# Minibinder mutants against an HTH cro/C1-type domain-containing protein from Nitrospira

Target sequence: MAETALWNLIRDVRTRAGLNPRELARQLKMSPAHLYQIEDEKSGALPSDETLRAIARVCCEDPQERAAVAQRLLLARARLIVSPEVAAYLSPRVEEKMPDEFQRRLQADLAGRREHEIRLLDAQLSFNGRLGLVAAGLTGLTKSEVRALAVALGQPVEDYLVAAGYFPDWMLPLVRKEEGGVGLFDVLRNISEKGLGELASVLPPAWMKLINGLQAAKVEVGQKK

Starting binder: MSLEEARRSMSPEERDELARKILDDNPDLRIHRVVSIFLGLLGPGAFEEAARAGGVPEEALEALEEVIEIAEPEDRAAFEAILARYRR

The two are predicted to dock like this:
Amino acid sequence: MAETALWNLIRDVRTRAGLNPRELARQLKMSPAHLYQIEDEKSGALPSDETLRAIARVCCEDPQERAAVAQRLLLARARLIVSPEVAAYLSPRVEEKMPDEFQRRLQADLAGRREHEIRLLDAQLSFNGRLGLVAAGLTGLTKSEVRALAVALGQPVEDYLVAAGYFPDWMLPLVRKEEGGVGLFDVLRNISEKGLGELASVLPPAWMKLINGLQAAKVEVGQKK
Amino acid sequence: MSLEEARRSMSPEERDELARKILDDNPDLRIHRVVSIFLGLLGPGAFEEAARAGGVPEEALEALEEVIEIAEPEDRAAFEAILARYRR
């Protein structure tokens, strides 16, 4: 489902709980006018984290649902505070071309295959005719599509992810919190403390040095405990 | 409080927490987008501090052009001034 703007999400949470605006406002100890403002995009009003948590407490009886709804409201608030330009960068861009290194690698790995074999591979991956366009640098692939392509070609997934400008899978323990990692922000913070040269090395032309360095550092730490 | 007041009143710690929420929720973005969002959310002061610590290689100047596109309007002029200074 598409991400719901905070104001609409508040309204949805209230209506699912069977409350009209005046009932919710009363339980939150706020005026009905104030509640209408936080459900109205045009008002420019931004409810506090405390208010959003209170909405979840009032509207959700189950503690697990209450916590999930509160988190969803708090994340929707955070996404509003970032600029529209940042918010657009968070959305997938299908037309974003793959980096030149990825194109060269894919072209080399497709070399020697006949046209019908390439069409069968495209169909196997459900790429809907895009494989040739990707190889020609005319469109791109998501991270999961890049992974699936590398597997189908019998090529190292890490090399394909890196060439495509995605974090390689060995970094997941560092960057995904659900896998026990510290999170992407903290990884970037640690790198940036060494200066812009190190941070710039994660950009497509130079980032292999950083990835290899982090991989080597991870092995070293594991050996010298 | 209004949305614009919330954006303007953020301390460096609040900016860090916002960046953490946004970036940690998006581990599958391309790295160049991740870096650009990181720099843009921390703002031009954090960029200047990092530049003084480690210099400004050409790759960092290319990243700064992308950062300018996503920077808050009030920060954009400062990022542009930084870019102009280091291109020389």

All structures and binding outcomes here are computed, not measured, and may be mistaken.

## Mutant 1

Binder proline 27, against target Arg176, goes to tryptophan, and aspartate 28, paired with target Lys143 and Arg176, to glutamate. Glycine 55, grazing target Leu196, goes to valine, and glutamate 72, on target Ser83, to threonine.

The mutant ranks worse than the starting design, which remains the incumbent. No reliable pose emerges, so contacts cannot explain why.

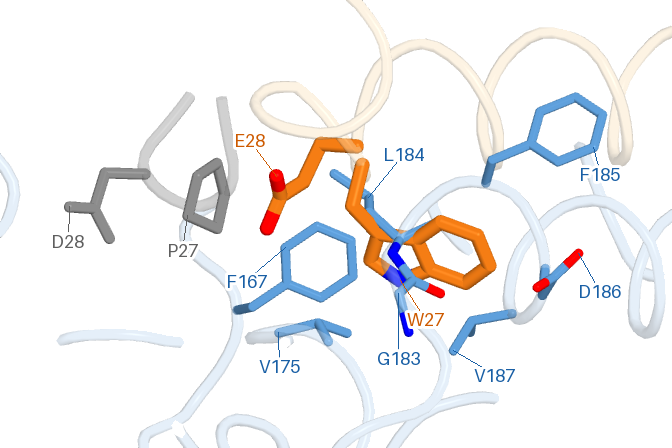
Proline 27 to tryptophan and aspartate 28 to glutamate, overlaid on the earlier pose near target Val175 and Phe185, with old side chains gray, new ones orange and target residues blue. In every panel, a dashed line is a polar contact in that particular model; the description keeps to bonds found in a majority of the models.

## Mutant 2

Leucine 3, on target Leu80 and Ile81, and lysine 21, on target Ala78, each go to arginine. Valine 35, on target Leu199, goes to methionine, and alanine 46, without a steady contact, to leucine.

By the model, this mutant is far more likely to bind, and it becomes the incumbent. The pose shifts. Arg3 keeps target Leu80, Arg21 pairs with target Asp49, Met35 meets target Leu188, Leu203 and Trp207, and Leu46 reaches target Leu214. Longer nonpolar side chains plausibly cover this hydrophobic surface better, though no mutation is tested alone.

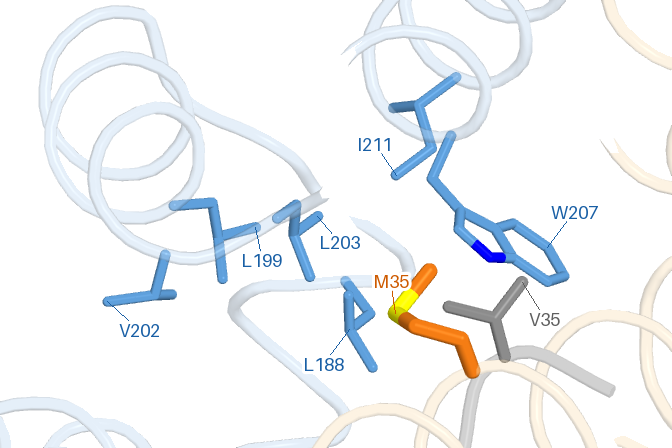
Valine 35 to methionine, with target Leu188, Leu203 and Trp207.

## Mutant 3

Asparagine 26, grazing target Leu75, goes to isoleucine, and aspartate 75, on target Tyr89, to methionine.

The pair ranks better and is carried forward. Ile26 only brushes target Leu90, while Met75 lies against target Glu85 and Tyr89. Removing a negative charge near that glutamate may help.

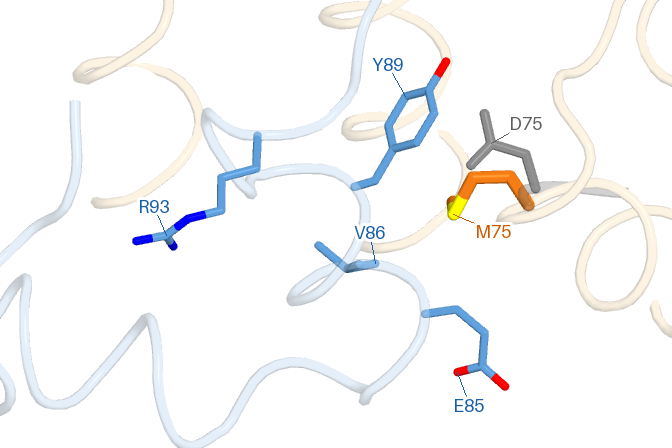
Aspartate 75 to methionine, with target Glu85 and Tyr89.

## Mutant 4

Aspartate 25, touching target Leu75 and paired with Arg79, goes to isoleucine. Methionine 35, among target Leu188, Leu203 and Trp207, returns to valine.

The model finds binding far less likely, and the incumbent stays. Ile25 trades the salt bridge for contacts with target Gln71 and Leu74. Val35 keeps only target Trp207, probably being too short to reach the leucines.

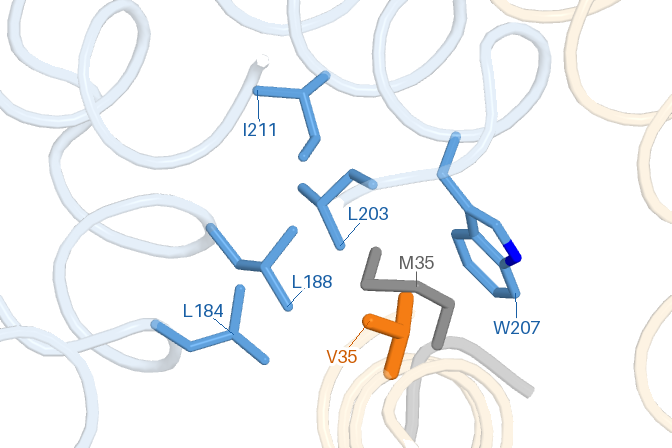
Methionine 35 to valine, with target Leu188, Leu203 and Trp207.

## Mutant 5

Arginine 20, on target Phe185 and paired with Asp186, goes to asparagine. Methionine 35, in the target's Trp207 pocket, goes to glutamate.

This mutant ranks far worse and is dropped. It has no dependable pose, but burying a carboxylate among nonpolar residues and giving up a salt bridge could both be costly.

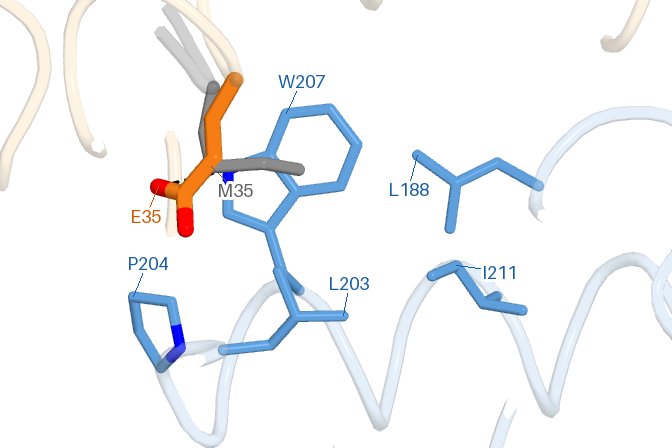
Methionine 35 to glutamate, with target Leu188, Leu203 and Trp207.

## Mutant 6

Serine 2, grazing target Leu46, goes to methionine, and arginine 7, hydrogen-bonded to the target backbone at Ile81 and Val82, to tyrosine. Aspartate 25, paired with target Arg79, goes to serine, and arginine 33, paired with target Glu96, to lysine.

The ranking is essentially unchanged, so the incumbent stands. Met2 finds no steady partner, Tyr7 rests on target Val82, and Lys33 preserves its salt bridge. Ser25 loses its own, suggesting that this pairing is dispensable.

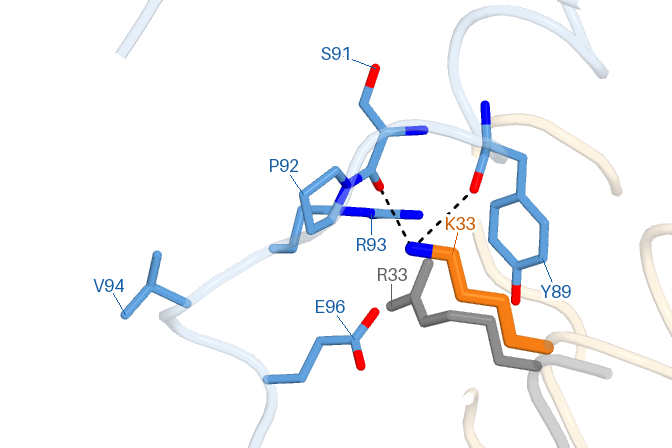
Arginine 33 to lysine, with target Tyr89, Arg93 and Glu96.

## Mutant 7

Isoleucine 22, on target Ala78 and Leu90, goes to leucine. Valine 67, on target Ala206 and Trp207, goes to isoleucine.

The mutant ranks about level and is not adopted. Both positions keep their partners, and Ile67 adds target Leu210. Similar aliphatic side chains seem interchangeable here.

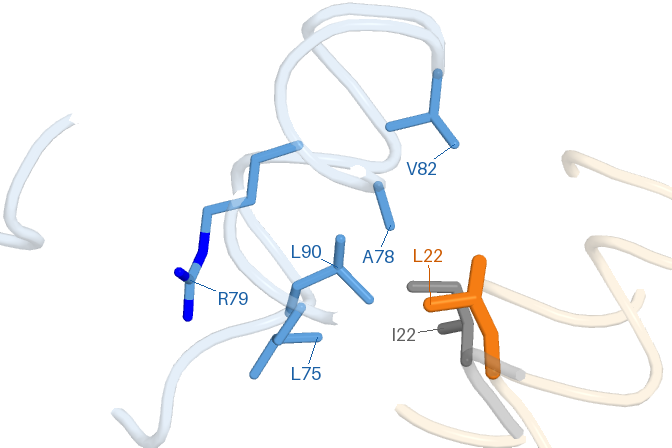
Isoleucine 22 to leucine, with target Ala78 and Leu90.

## Mutant 8

Serine 2, grazing target Leu46, goes to leucine. Aspartate 16, on target Phe185 and paired with Arg189, goes to tyrosine.

Predicted binding becomes far less likely, and the incumbent is kept. The pose is uncertain. Since position 2 accepted methionine, suspicion falls on the loss of the acid at 16.

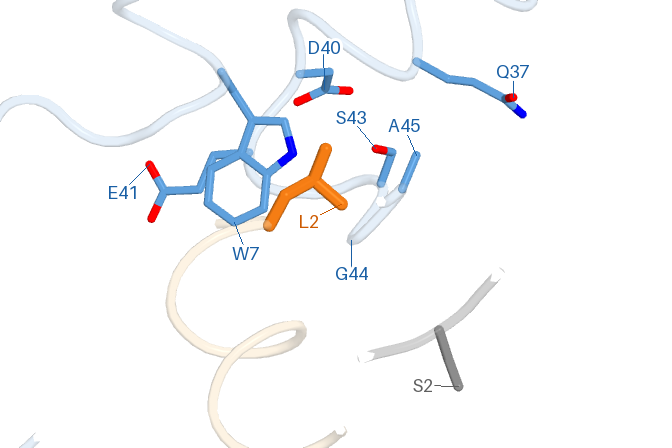
Serine 2 to leucine, overlaid on the earlier pose near target Gly44 and Ala45.

## Mutant 9

Leucine 18, on target Ala78, Ile81 and Val82, goes to isoleucine, and aspartate 24, hydrogen-bonded to the target backbone at Leu184 and Phe185, to glutamate. Isoleucine 37, on target Tyr89 and Leu90, goes to phenylalanine, and alanine 63, on target Lys209 and Leu210, to leucine.

The combination ranks far worse and is discarded. No credible pose results. Although each mutation keeps its chemical class, these sites may demand a particular shape or length.

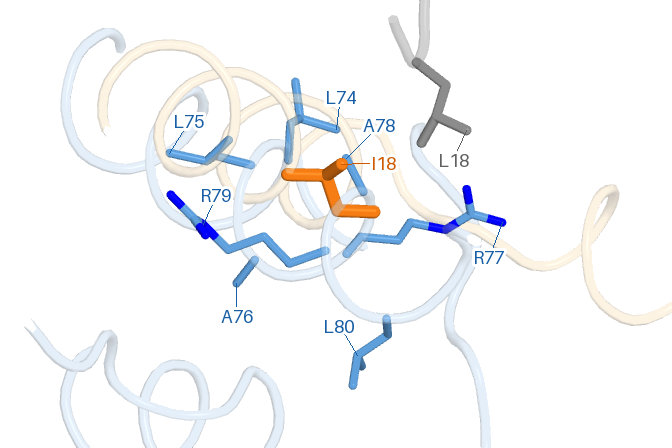
Leucine 18 to isoleucine, overlaid on the earlier pose near target Leu74 and Ala78.

## Mutant 10

Leucine 18, on target Ala78, Ile81 and Val82, goes to tryptophan, as does arginine 30, which pairs with target Glu96 and hydrogen-bonds to Lys97, Ala164 and Tyr166. Leucine 23, on target Phe185, goes to valine, and serine 36, on target Tyr89, to tyrosine.

By the model, the mutant is far less likely to bind, and it is set aside. Its placement is unresolved. The rings may crowd the interface, and tryptophan cannot reproduce arginine's polar network.

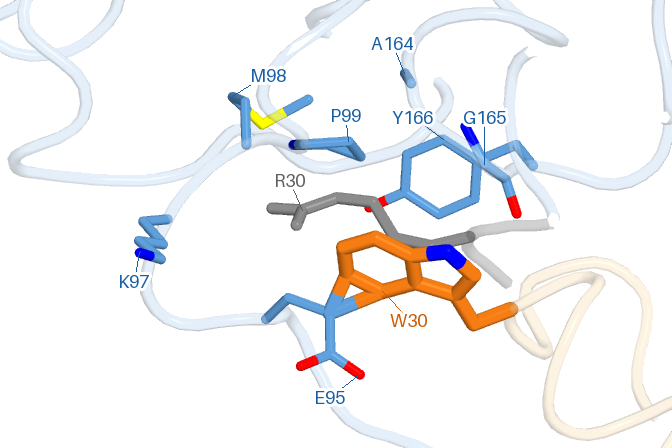
Arginine 30 to tryptophan, with target Lys97, Ala164 and Tyr166.

## Mutant 11

Leucine 18, on the target's Ala78 patch, goes to glutamine. Arginine 33, on target Tyr89 and paired with Glu96, goes to isoleucine.

The incumbent holds, as this mutant ranks far worse. Without a trustworthy pose, one can only infer that glutamine suits the nonpolar patch poorly, or that position 33 needs the charge lysine preserved.

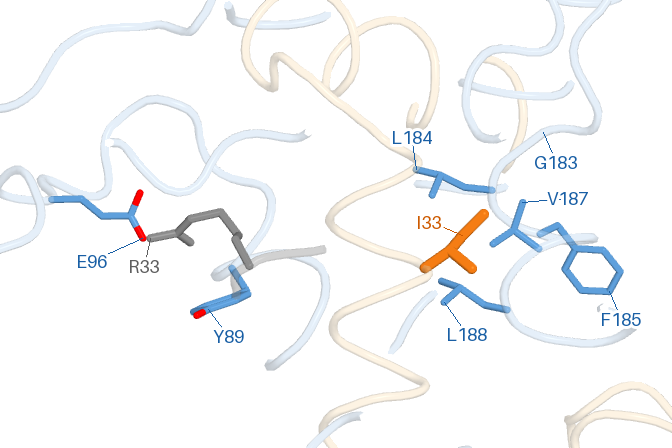
Arginine 33 to isoleucine, overlaid on the earlier pose near target Tyr89 and Glu96.

## Mutant 12

Aspartate 16, paired with target Arg189, goes to glutamine, and leucine 39, on target Trp207 and Leu210, to phenylalanine. Leucine 42, on target Phe185 and Arg189, goes to tyrosine, and valine 67, on target Ala206 and Trp207, to glycine.

These mutations rank far worse and are not kept. Phe39 adds target Leu214, but Tyr42 loses target Arg189, and Gln16 and Gly67 have no steady contacts. The losses probably outweigh the gain, and glycine may also loosen its helix.

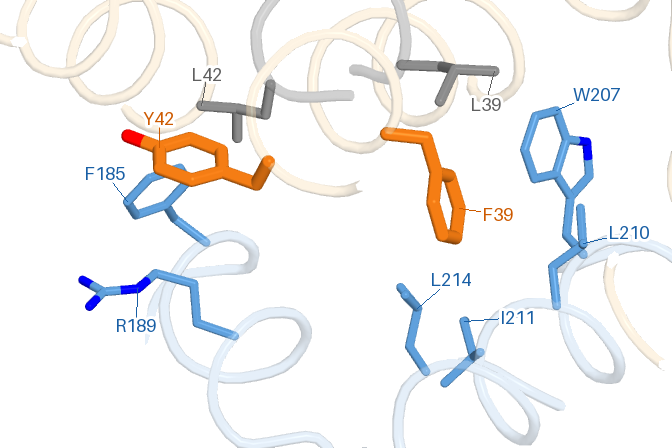
Leucine 39 to phenylalanine and leucine 42 to tyrosine, with target Phe185, Arg189, Trp207 and Leu214.

## Mutant 13

Arginine 21, on target Leu74 and paired with Asp49, goes to valine. Methionine 35, in the target's Trp207 pocket, goes to tyrosine.

The model rates binding far less likely, leaving the incumbent in place. Val21 touches target Gln71, Leu74 and Leu75 but forms no salt bridge. Tyr35 keeps methionine's partners and adds target Ile211, so lost packing there is no explanation. The missing charge or a poorly accommodated ring may be responsible.

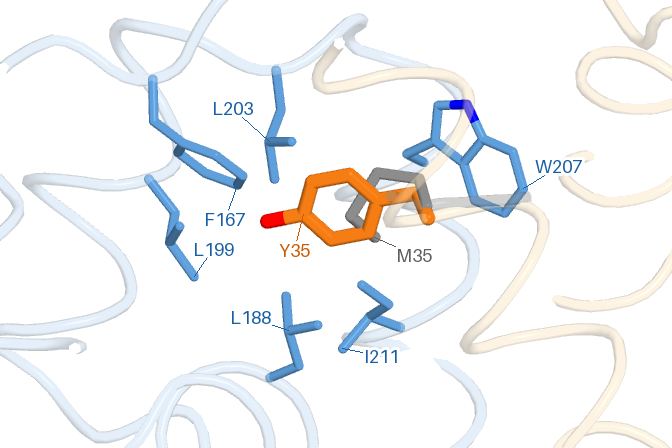
Methionine 35 to tyrosine, with target Leu188, Leu203, Trp207 and Ile211.

## Mutant 14

Arginine 30, bonded to target Glu96 and Tyr166, and glutamate 72, hydrogen-bonded to target Tyr89, each go to tyrosine. Alanine 50, grazing target Leu214 and Ala217, goes to phenylalanine, and alanine 63, on target Lys209 and Leu210, to leucine.

Ranking far worse, the mutant is rejected. No firm pose is found; disrupted polar bonds and crowding at the former alanines are both plausible causes.

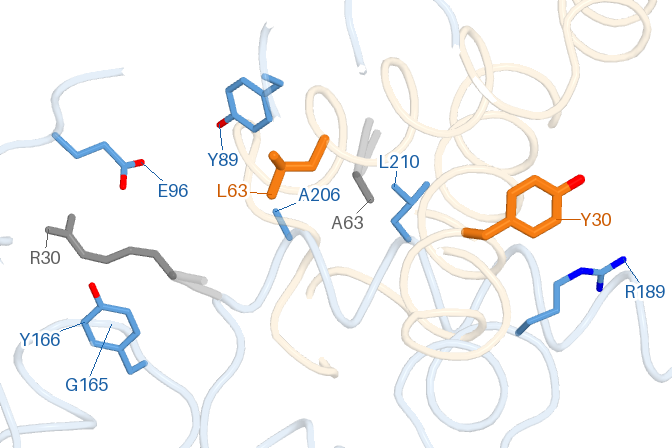
Arginine 30 to tyrosine and alanine 63 to leucine, overlaid on the earlier pose near target Glu96, Tyr166 and Leu210.

## Mutant 15

Aspartate 28, arginine 33, valine 34 and methionine 35 all go to tyrosine. The first pairs with target Lys143 and Arg176, the second with target Glu96, the third touches target Phe167 and Leu184, and the fourth sits in the target's Trp207 pocket.

This mutant is far less likely to bind, by the model, and goes no further. Its pose is undetermined, but clustered rings presumably sacrifice both charge pairing and close fit.

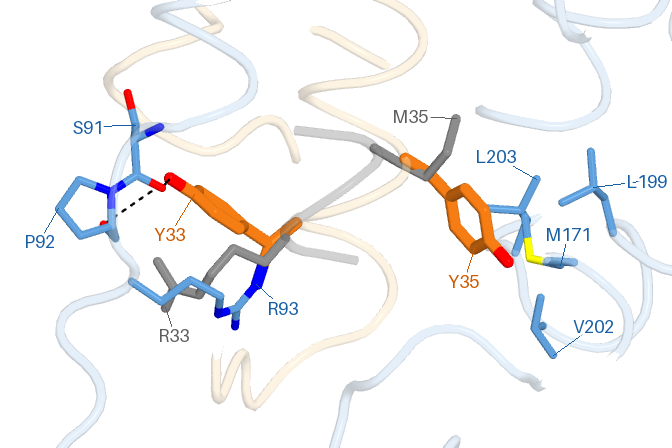
Methionine 35 to tyrosine and arginine 33 to tyrosine, with target Arg93, Leu199 and Leu203.

## Mutant 16

Aspartate 28, paired with target Lys143 and Arg176, goes to proline. Leucine 39, on target Trp207 and Leu210, goes to arginine.

The result ranks far worse, and the incumbent is retained. The model offers no convincing pose. Proline cannot form the salt bridges, and arginine would put charge on a hydrophobic surface; either could be harmful.

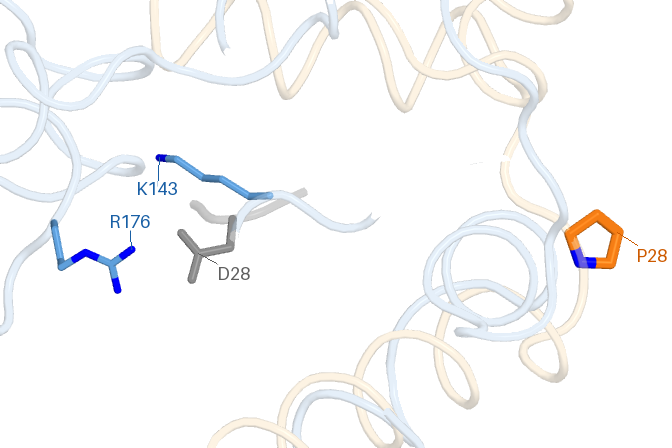
Aspartate 28 to proline, overlaid on the earlier pose near target Lys143 and Arg176.

## The best design and what the target favors

Mutant 3, which includes the mutations of mutant 2, is the best design. It ranks far better than the start, and its predicted interface is confident.

Final binder: MSREEARRSMSPEERDELARRILDDIPDLRIHRVMSIFLGLLGPGLFEEAARAGGVPEEALEALEEVIEIAEPEMRAAFEAILARYRR

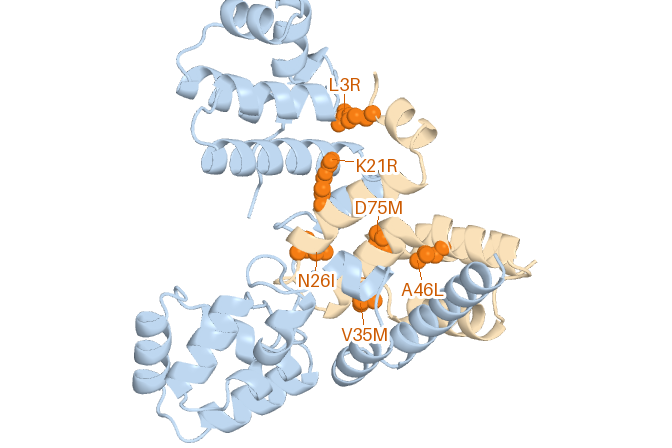
The final complex, with the target pale blue, the binder pale orange and side chains that differ from the start as orange spheres.

The predictions favor a nonpolar face on the binder's third helix: methionine at 35 against target Leu188, Leu203 and Trp207, and leucines at 39 and 46 against target Leu210 and Leu214. Binder Leu18 and an aliphatic residue at 22 cover the patch around target Ala78. Valine or isoleucine suits binder position 67, and methionine at 75 fits beside target Tyr89.

Around this core, the model favors complementary charges: binder Asp16 with target Arg189, Arg21 with target Asp49, Asp28 with target Lys143 and Arg176, and Arg30 plus a basic residue at 33 with target Glu96. Binder positions 2, 7 and 25 appear more forgiving.

The predictions argue against charge at binder positions 35 and 39, shortening 35 or 67, and replacing the key charged residues with aromatic rings. Because every mutant combines several mutations, these preferences remain inferences.